Student: The target is the flagellar protein FlbD from Geomicrobium.

Target sequence: MIPLTRLDGQPFYLQLVHIVTVEELPDTTITLVGNRKLVVRESLHEVNEAIEAKLMMYGVAAASKQEEDV

Starting minibinder: SEKKENKKFLAKLRKILKRMYGGKDIPIPIVIVINKISPKHRKELIALFEKRAKKIKDKEKKAYLEEFAEAIKNAKPGTKKLLFFNYLIINLK

Computed backbone of the complex, before any changes:
């Protein structure tokens, strides 16, 4: 999960797996699966950095785990 | 099998990505910037996602693939738009 901030300043957490796109329109708009949209105070850069940091903790391991036989 | 078809899909995705990044053999990136993708490669990605979506039986995964294709199609010129592959990496194995 990533901590984000709504335009009114209310903090919330977003599950990474639901994120499809992030764009600035001109406020940062996150599109989730099911075409749901969230607008946040963080910049596009800050959102991308937060997502990449979390996925690096899981370690692009999602791709590595796809290639492992279990 | 779905697992075999997912492996074929991911292999094709990697091939397109390899061409996009100058022939380097790279893992599937977490994120790409749609604005930096040539029209040719955008068409290739859209076709790939739509083709897999037509064959996949899982309705939820089908909808995600269609949304990925639509995200590329609907990217506005001059607007920076990021497309995240984390769902595909986690759920299509």
């Amino acid at each position: 999960m990533i901590p984000l901030t709504r335009l009114d300043g209310q903090p919330f957490y977003l599950q990474l797996v639901h994120i499809v796109t992030v764009e600035e329109l001109p406020d940062t708009t996150i599109t989730l699966v099911g075409n749901r949209k969230l607008v946040v105070r963080e910049s596009l850069h800050e959102v991308n950095e937060a997502i990449e940091a979390k996925l690096m903790m899981y370690g692009v391991a999602a791709a590595s785990k796809q290639e492992e036989d279990v | 099998s779905e697992k075999k078809e997912n492996k074929k899909f991911l292999a094709k995705l990697r091939k397109i990505l390899k061409r996009m990044y100058g022939g380097k053999d790279i893992p599937i990136p977490i994120v790409i910037v749609i604005n930096k993708i040539s029209p040719k490669h955008r068409k290739e990605l859209i076709a790939l996602f739509e083709k897999r979506a037509k064959k996949i039986k899982d309705k939820e995964k089908k909808a995600y693939l269609e949304e990925f294709a639509e995200a590329i199609k609907n990217a506005k010129p001059g607007t920076k738009k990021l497309l995240f592959f984390n769902y595909l990496i986690i759920n299509l194995k």

Every structure and outcome here is a computed prediction, with nothing measured.

In the first round, what does Ile89Leu in the binder do to binding strength?

Tutor: Predicted binding falls sharply. Ile89, in the binder's fourth helix, only grazes target Gln66, and with leucine the binder cannot be placed reliably. So light a contact doesn't explain the drop. The starting design remains the template, the best so far and the basis for the next substitution.

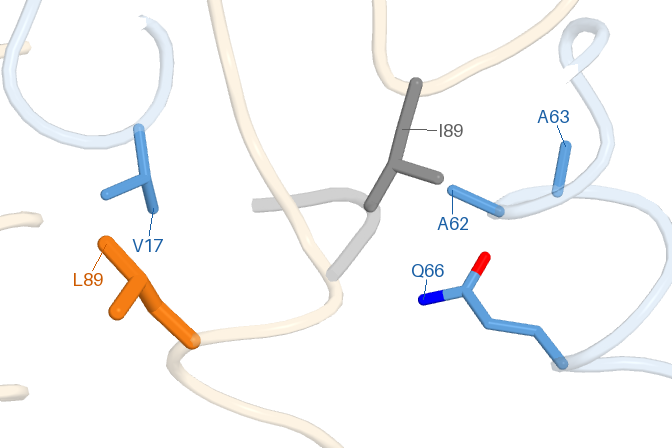
Ile89Leu overlaid on the earlier pose near target Val17, Ala62, Ala63 and Gln66, with the old side chain gray, the new orange and target residues blue. These views use one predicted model apiece and draw its polar contacts as dashes; some don't hold up in repeat predictions, and the text doesn't count them.

Student: Compared with the template, does Leu10Phe improve binding?

Tutor: No, predicted binding declines. Leu10, in the binder's first helix, has no stable contact with the target, and the variant's placement is uncertain. The larger ring may disturb the binder's own packing. Leucine stays.

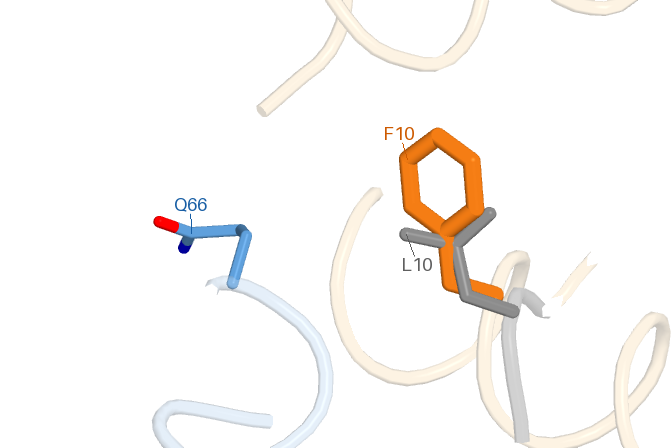
Leu10Phe, shown with target Gln66.

Student: True or false: Phe68Ala would cost the binder some binding.

Tutor: False; it is predicted to gain, and Ala68 enters the template. Either side chain, in the third helix, only brushes target Val20. Elsewhere, binder Lys36 gains packing and a salt bridge with target Asp69, so the benefit may be indirect.

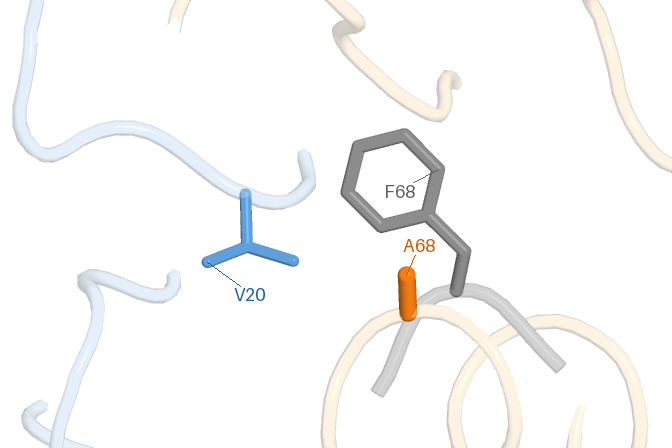
Phe68Ala beside target Val20.

Student: What is the impact of Lys24His?

Tutor: Predicted binding is essentially unaffected, so the template stands. Neither residue at this loop position engages the target steadily. The Lys36 salt bridge disappears, as does binder Pro27's contact with target Ala63, suggesting that neither is decisive.

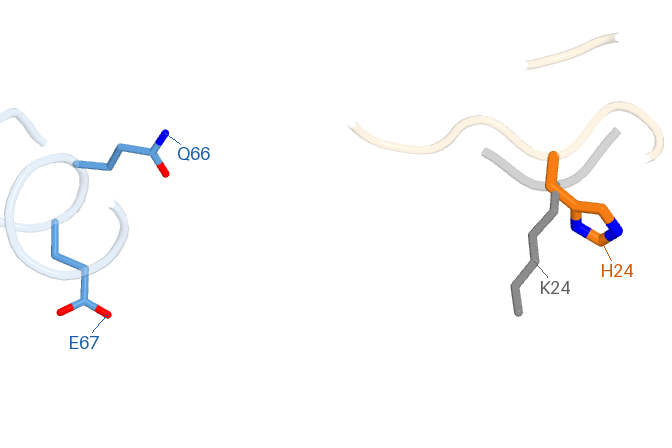
Lys24His, shown with target Gln66 and Glu67.

Student: Do Asn86Tyr, Tyr87Arg and Ile90Trp together improve on the template?

Tutor: No, modelled binding declines, and these fourth-helix substitutions are dropped. Tyr86 trades asparagine's hydrogen bond to the target's Leu16 backbone for packing against Val17 and Leu55. Arg87 still meets target Val33, but hydrogen-bonds to the Val17 backbone instead of packing against that residue. Trp90 loses isoleucine's contact with Val17. The binder also shifts, losing contacts with target Ala63 and Asp69, so no single substitution can be blamed.

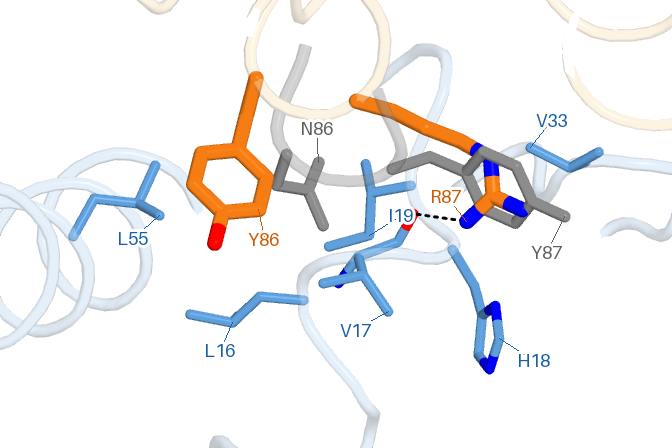
Asn86Tyr and Tyr87Arg among target Leu16, Val17, Val33 and Leu55.

Student: True or false: Lys80Gly would weaken binding.

Tutor: True, the predicted loss is large, so Lys80 stays. This loop lysine rests against target Leu44, whereas glycine only skims it and target Val22, Glu23 and Glu24. The binder's Lys36 salt bridge also goes. Glycine may additionally loosen the loop leading into the binder's second strand, which pairs with a target strand.

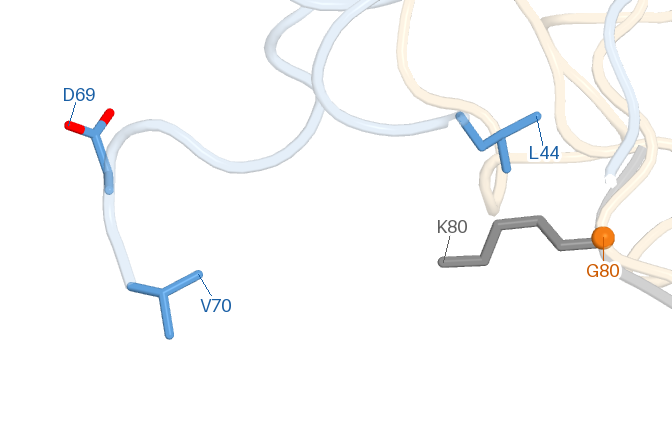
Lys80Gly with target Leu44, Asp69 and Val70.

Student: How does Ile32Gly affect binding strength?

Tutor: It drops steeply in the prediction, and Ile32 is kept. This first-strand residue has no lasting target contact, yet with glycine no dependable binding arrangement emerges. Isoleucine suits strands and glycine generally doesn't, so the side chain probably supports the fold.

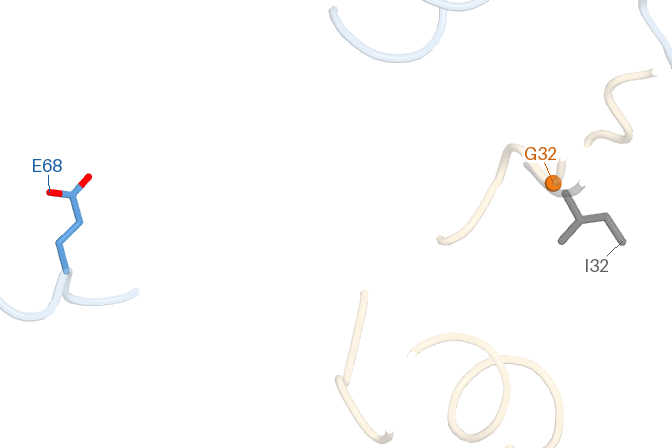
Ile32Gly, shown with target Glu68.

Student: Does the Val31His version bind better than the template?

Tutor: Yes, predicted binding improves, and it becomes the template. Valine, in the first strand, sits at the fringe of target Asn48, Glu52 and Ser64. The longer, polar histidine hydrogen-bonds to Asn48, which plausibly outweighs binder Lys36's lost packing with target Asp69.

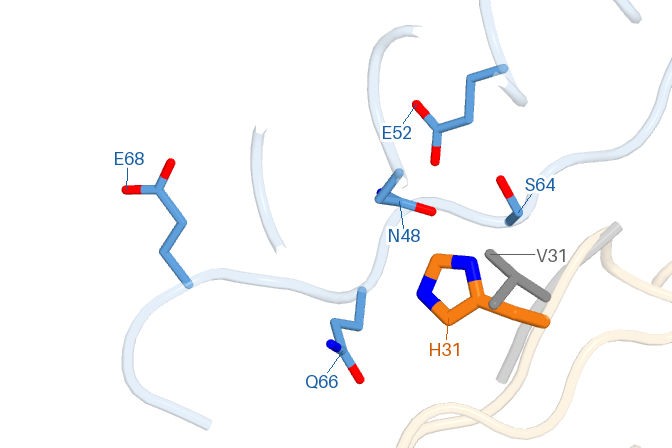
Val31His near target Asn48, Glu52 and Ser64.

Student: True or false: Leu83Val would cost some binding.

Tutor: True, the model predicts a loss. Leu83, in the second strand, lies against target Val20, while the shorter valine scarcely reaches Val20 or Thr21. Binder Tyr87 also loses contact with target Val33. Reach seems to matter here, and leucine stays.

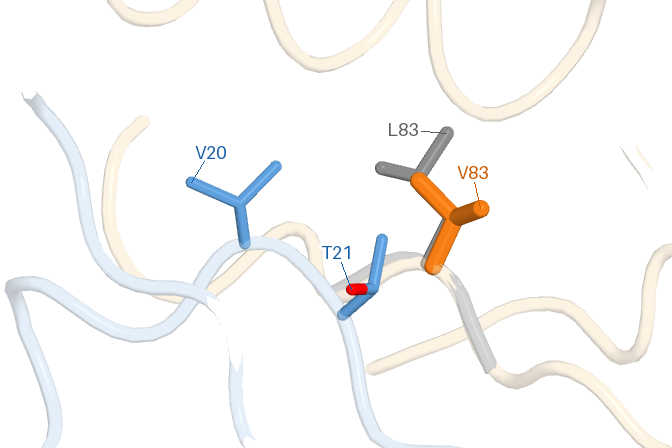
Leu83Val opposite target Val20 and Thr21.

Student: What is the combined impact of Ile30Lys, Lys36Glu and Glu67Thr?

Tutor: Computed binding is about the same, so the template is unchanged. In the binder's loops, Lys30 meets target Glu52 and Leu55 as isoleucine does, and Glu36 loses a faint contact with the target's Glu67. In the third helix, Thr67 adds target Val20 but gives up a hydrogen bond to the target's Asn35 backbone. The binder shifts, gaining some contacts and losing others, so opposing effects could be cancelling.

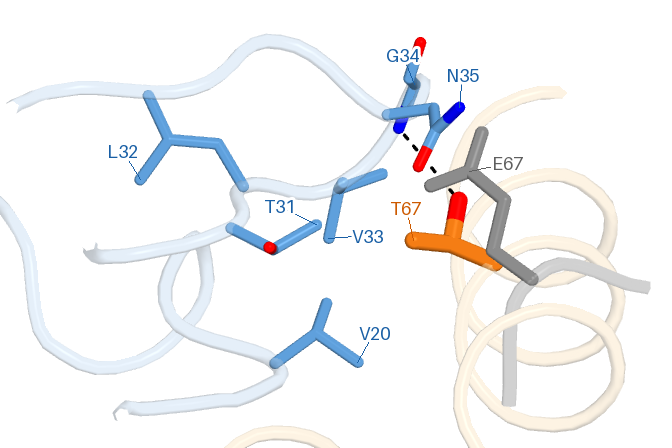
Binder Glu67Thr with target Val20, Val33, Gly34 and Asn35.

Student: Does Glu67Thr alone improve on the template?

Tutor: Yes, predicted binding improves, and Thr67 is carried forward. Like glutamate, it contacts target Val33 and Asn35 and hydrogen-bonds to the Gly34 backbone, but it also meets Val20. A small side chain with both methyl and hydroxyl groups seems to suit this partly hydrophobic patch. Binder Leu83, Phe84 and Ile90 gain contacts with target Thr21, Asn48 and Leu55 respectively, though Tyr87 loses Val33. The previous round's other two substitutions, taken together, apparently offset this benefit.

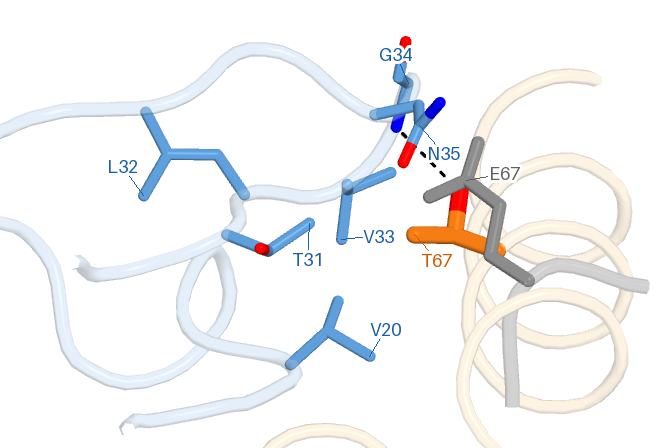
Binder Glu67Thr alone, with target Val20, Val33, Gly34 and Asn35.

Student: True or false: Phe84His would sacrifice some binding.

Tutor: True, binding is predicted to weaken, so Phe84 stays. From the second strand, its ring nestles among target Ile19, Val22, Asn48 and Ile51, while its backbone pairs with Val20. Histidine keeps most of this and hydrogen-bonds to Asn48, but binder His31 and Leu82 lose their hold on that residue, and Leu83 loses target Thr21. A smaller, polar ring probably suits this mostly hydrophobic pocket less well.

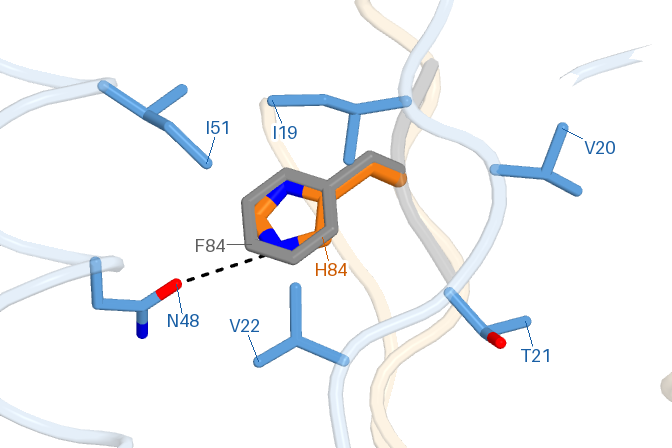
Phe84His among target Ile19, Val20, Val22, Asn48 and Ile51.

Student: What do Lys81Gln, Phe84Tyr and Ile89Leu do together?

Tutor: Predicted binding stays about level, and none is adopted in this round. Gln81, in a loop, exchanges a salt bridge with target Glu23 for a hydrogen bond to Thr21. Tyr84 keeps the pocket's hydrophobic contacts and hydrogen-bonds to target Asn48. Leu89 gives up packing with target Val60 and just grazes Ala62. Tyrosine looks tolerable, though its effect isn't isolated.

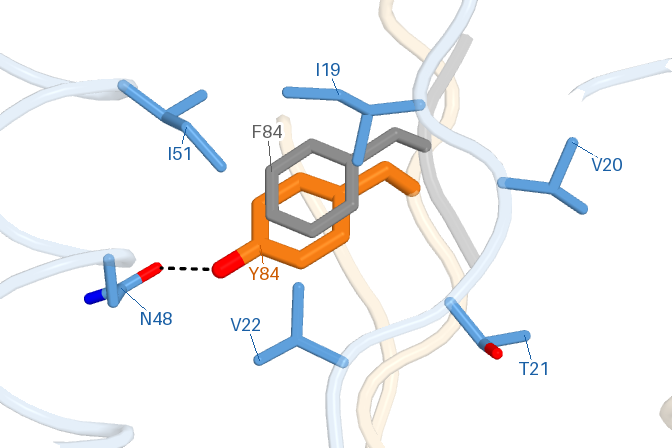
Phe84Tyr among target Ile19, Val20, Val22, Asn48 and Ile51.

Student: Against the template, is binding better with Pro27Val, Ile89Leu and Lys93Gln?

Tutor: Yes, it improves in the model, and all three join the template. Val27, in a loop, leans on target Ala63 as proline does. Leu89 only brushes target Leu55 and Val60, where isoleucine sits against Val60, and the terminal Gln93 loses a marginal contact with Val60. These contacts don't explain the gain. Ile89Leu, so damaging alone in the starting design, is accommodated here, which suggests that context matters.

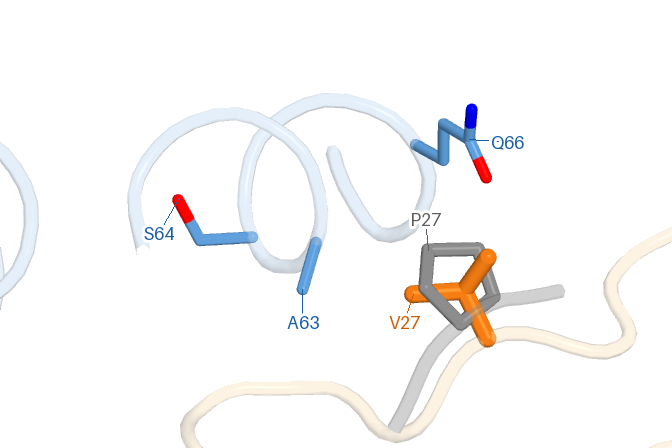
Pro27Val near target Ala63, Ser64 and Gln66.

Student: True or false: His31Gly would cost binding.

Tutor: True, a loss is predicted, and His31 stays. Glycine removes the hydrogen bond to target Asn48, and renewed contact between binder Lys80 and target Leu44 doesn't compensate. That supports the idea that histidine helps through this bond.

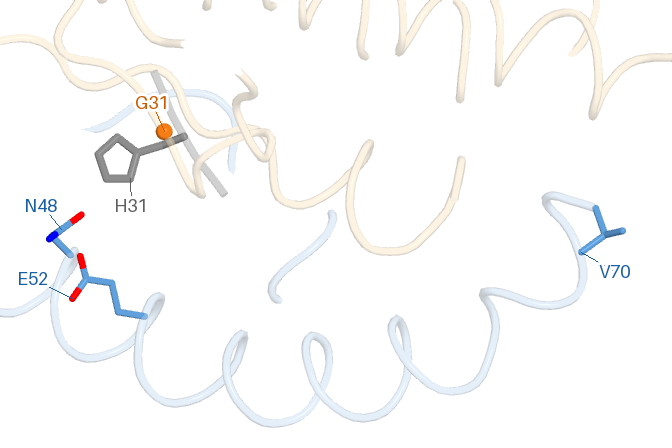
His31Gly with target Asn48, Glu52 and Val70.

Student: What is the effect of His31Phe, Glu60Ser and Phe84Ile?

Tutor: Expected binding decreases, so the template holds. Phe31 lies against target Asn48 and Gln66 but cannot form histidine's hydrogen bond. Position 60, in the third helix, remains peripheral near target Val33. Ile84 keeps the pocket's hydrophobic contacts and adds target Val20 and Thr21, but loses Asn48. The missing bond or the missing ring at 84 could be responsible; this round can't separate the substitutions.

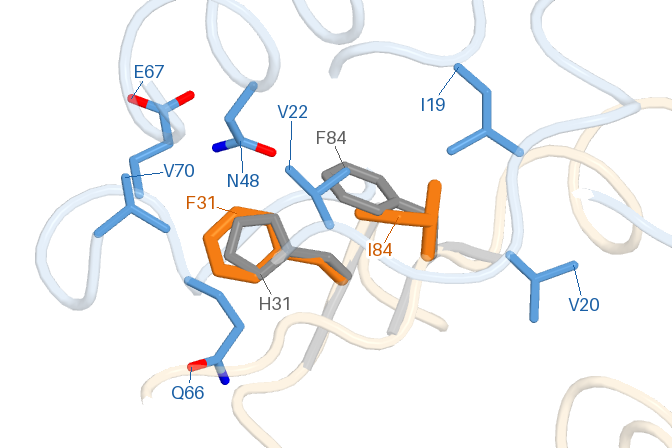
Phe84Ile and His31Phe with target Ile19, Val20, Val22, Asn48 and Gln66.

Student: Does Phe84Trp bind better than the template?

Tutor: No, predicted binding declines greatly, and it is set aside. Tryptophan touches more of the target, reaching Glu52 and Leu55, but binder His31 and Leu82 both lose their interactions with target Asn48. The bulky ring probably crowds its neighbours, so more contact need not mean a better fit.

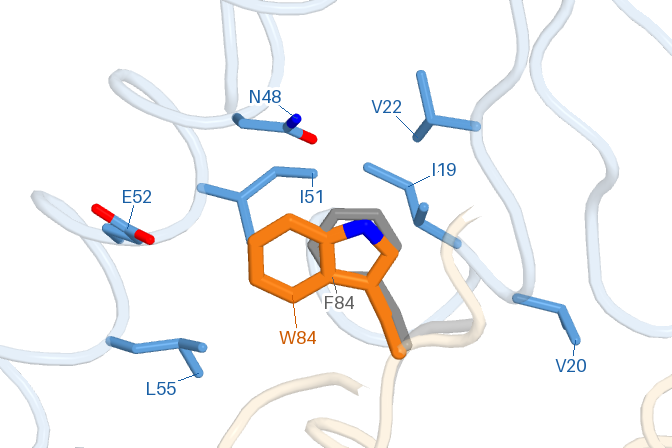
Phe84Trp among target Ile19, Val22, Asn48, Ile51, Glu52 and Leu55.

Student: True or false: Phe84Val would reduce binding.

Tutor: True, and the computed loss is large. Valine keeps the backbone pairing and contacts target Ile19 and Val20, but no longer reaches Val22, Asn48 or Ile51. It likely leaves the pocket underfilled, and Phe84 remains.

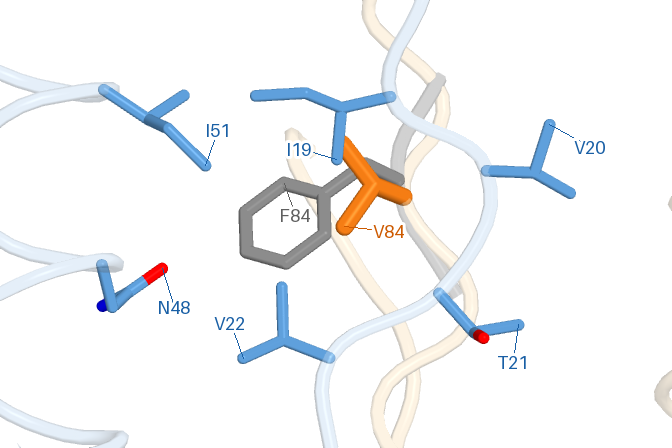
Phe84Val with target Ile19, Val20, Val22, Asn48 and Ile51.

Student: How does Tyr21Phe change binding strength?

Tutor: It is about unchanged in the prediction, so the template keeps Tyr21. Neither ring, in the binder's first helix, makes a persistent target contact, so the hydroxyl appears to matter little.

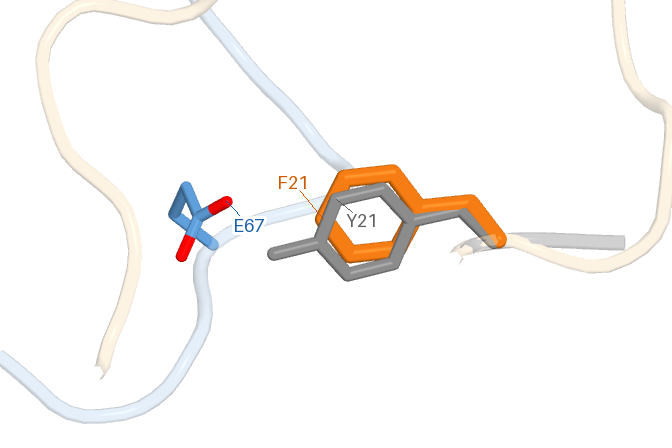
Tyr21Phe, shown with target Glu67.

Student: Which design is best overall?

Tutor: The one carrying Pro27Val, Val31His, Glu67Thr, Phe68Ala, Ile89Leu and Lys93Gln. It is predicted to bind far better than the start, with a confidently modelled interface.

Final sequence: SEKKENKKFLAKLRKILKRMYGGKDIVIPIHIVINKISPKHRKELIALFEKRAKKIKDKEKKAYLETAAEAIKNAKPGTKKLLFFNYLLINLQ

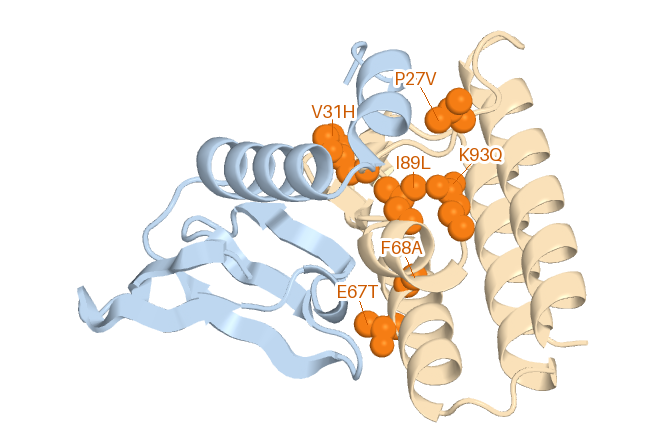
The whole final complex, with the target pale blue, the binder pale orange and side chains that differ from the start as orange spheres.

Student: What does this target want from a binder?

Tutor: The predictions favor a binder strand whose Leu82 and Phe84 backbones pair with target Val22 and Val20, with leucine's reach at 83. Position 84 does best with a phenylalanine-sized ring among target Ile19, Val22 and Ile51. Tyrosine may serve, but histidine fares worse, and valine and tryptophan far worse.

Around that strand, they favor histidine at 31 to hydrogen-bond with target Asn48, threonine at 67 against target Val20 and Val33, and alanine over phenylalanine at 68. The best design also keeps Asn86 bonded to the target's Leu16 backbone, and Ile30 and Ile90 against target Leu55. The predictions argue against glycine at binder positions 31, 32 and 80, against placing tyrosine, arginine and tryptophan together at 86, 87 and 90, and against assuming that residues without target contacts, such as Leu10 and Ile32, are free to change.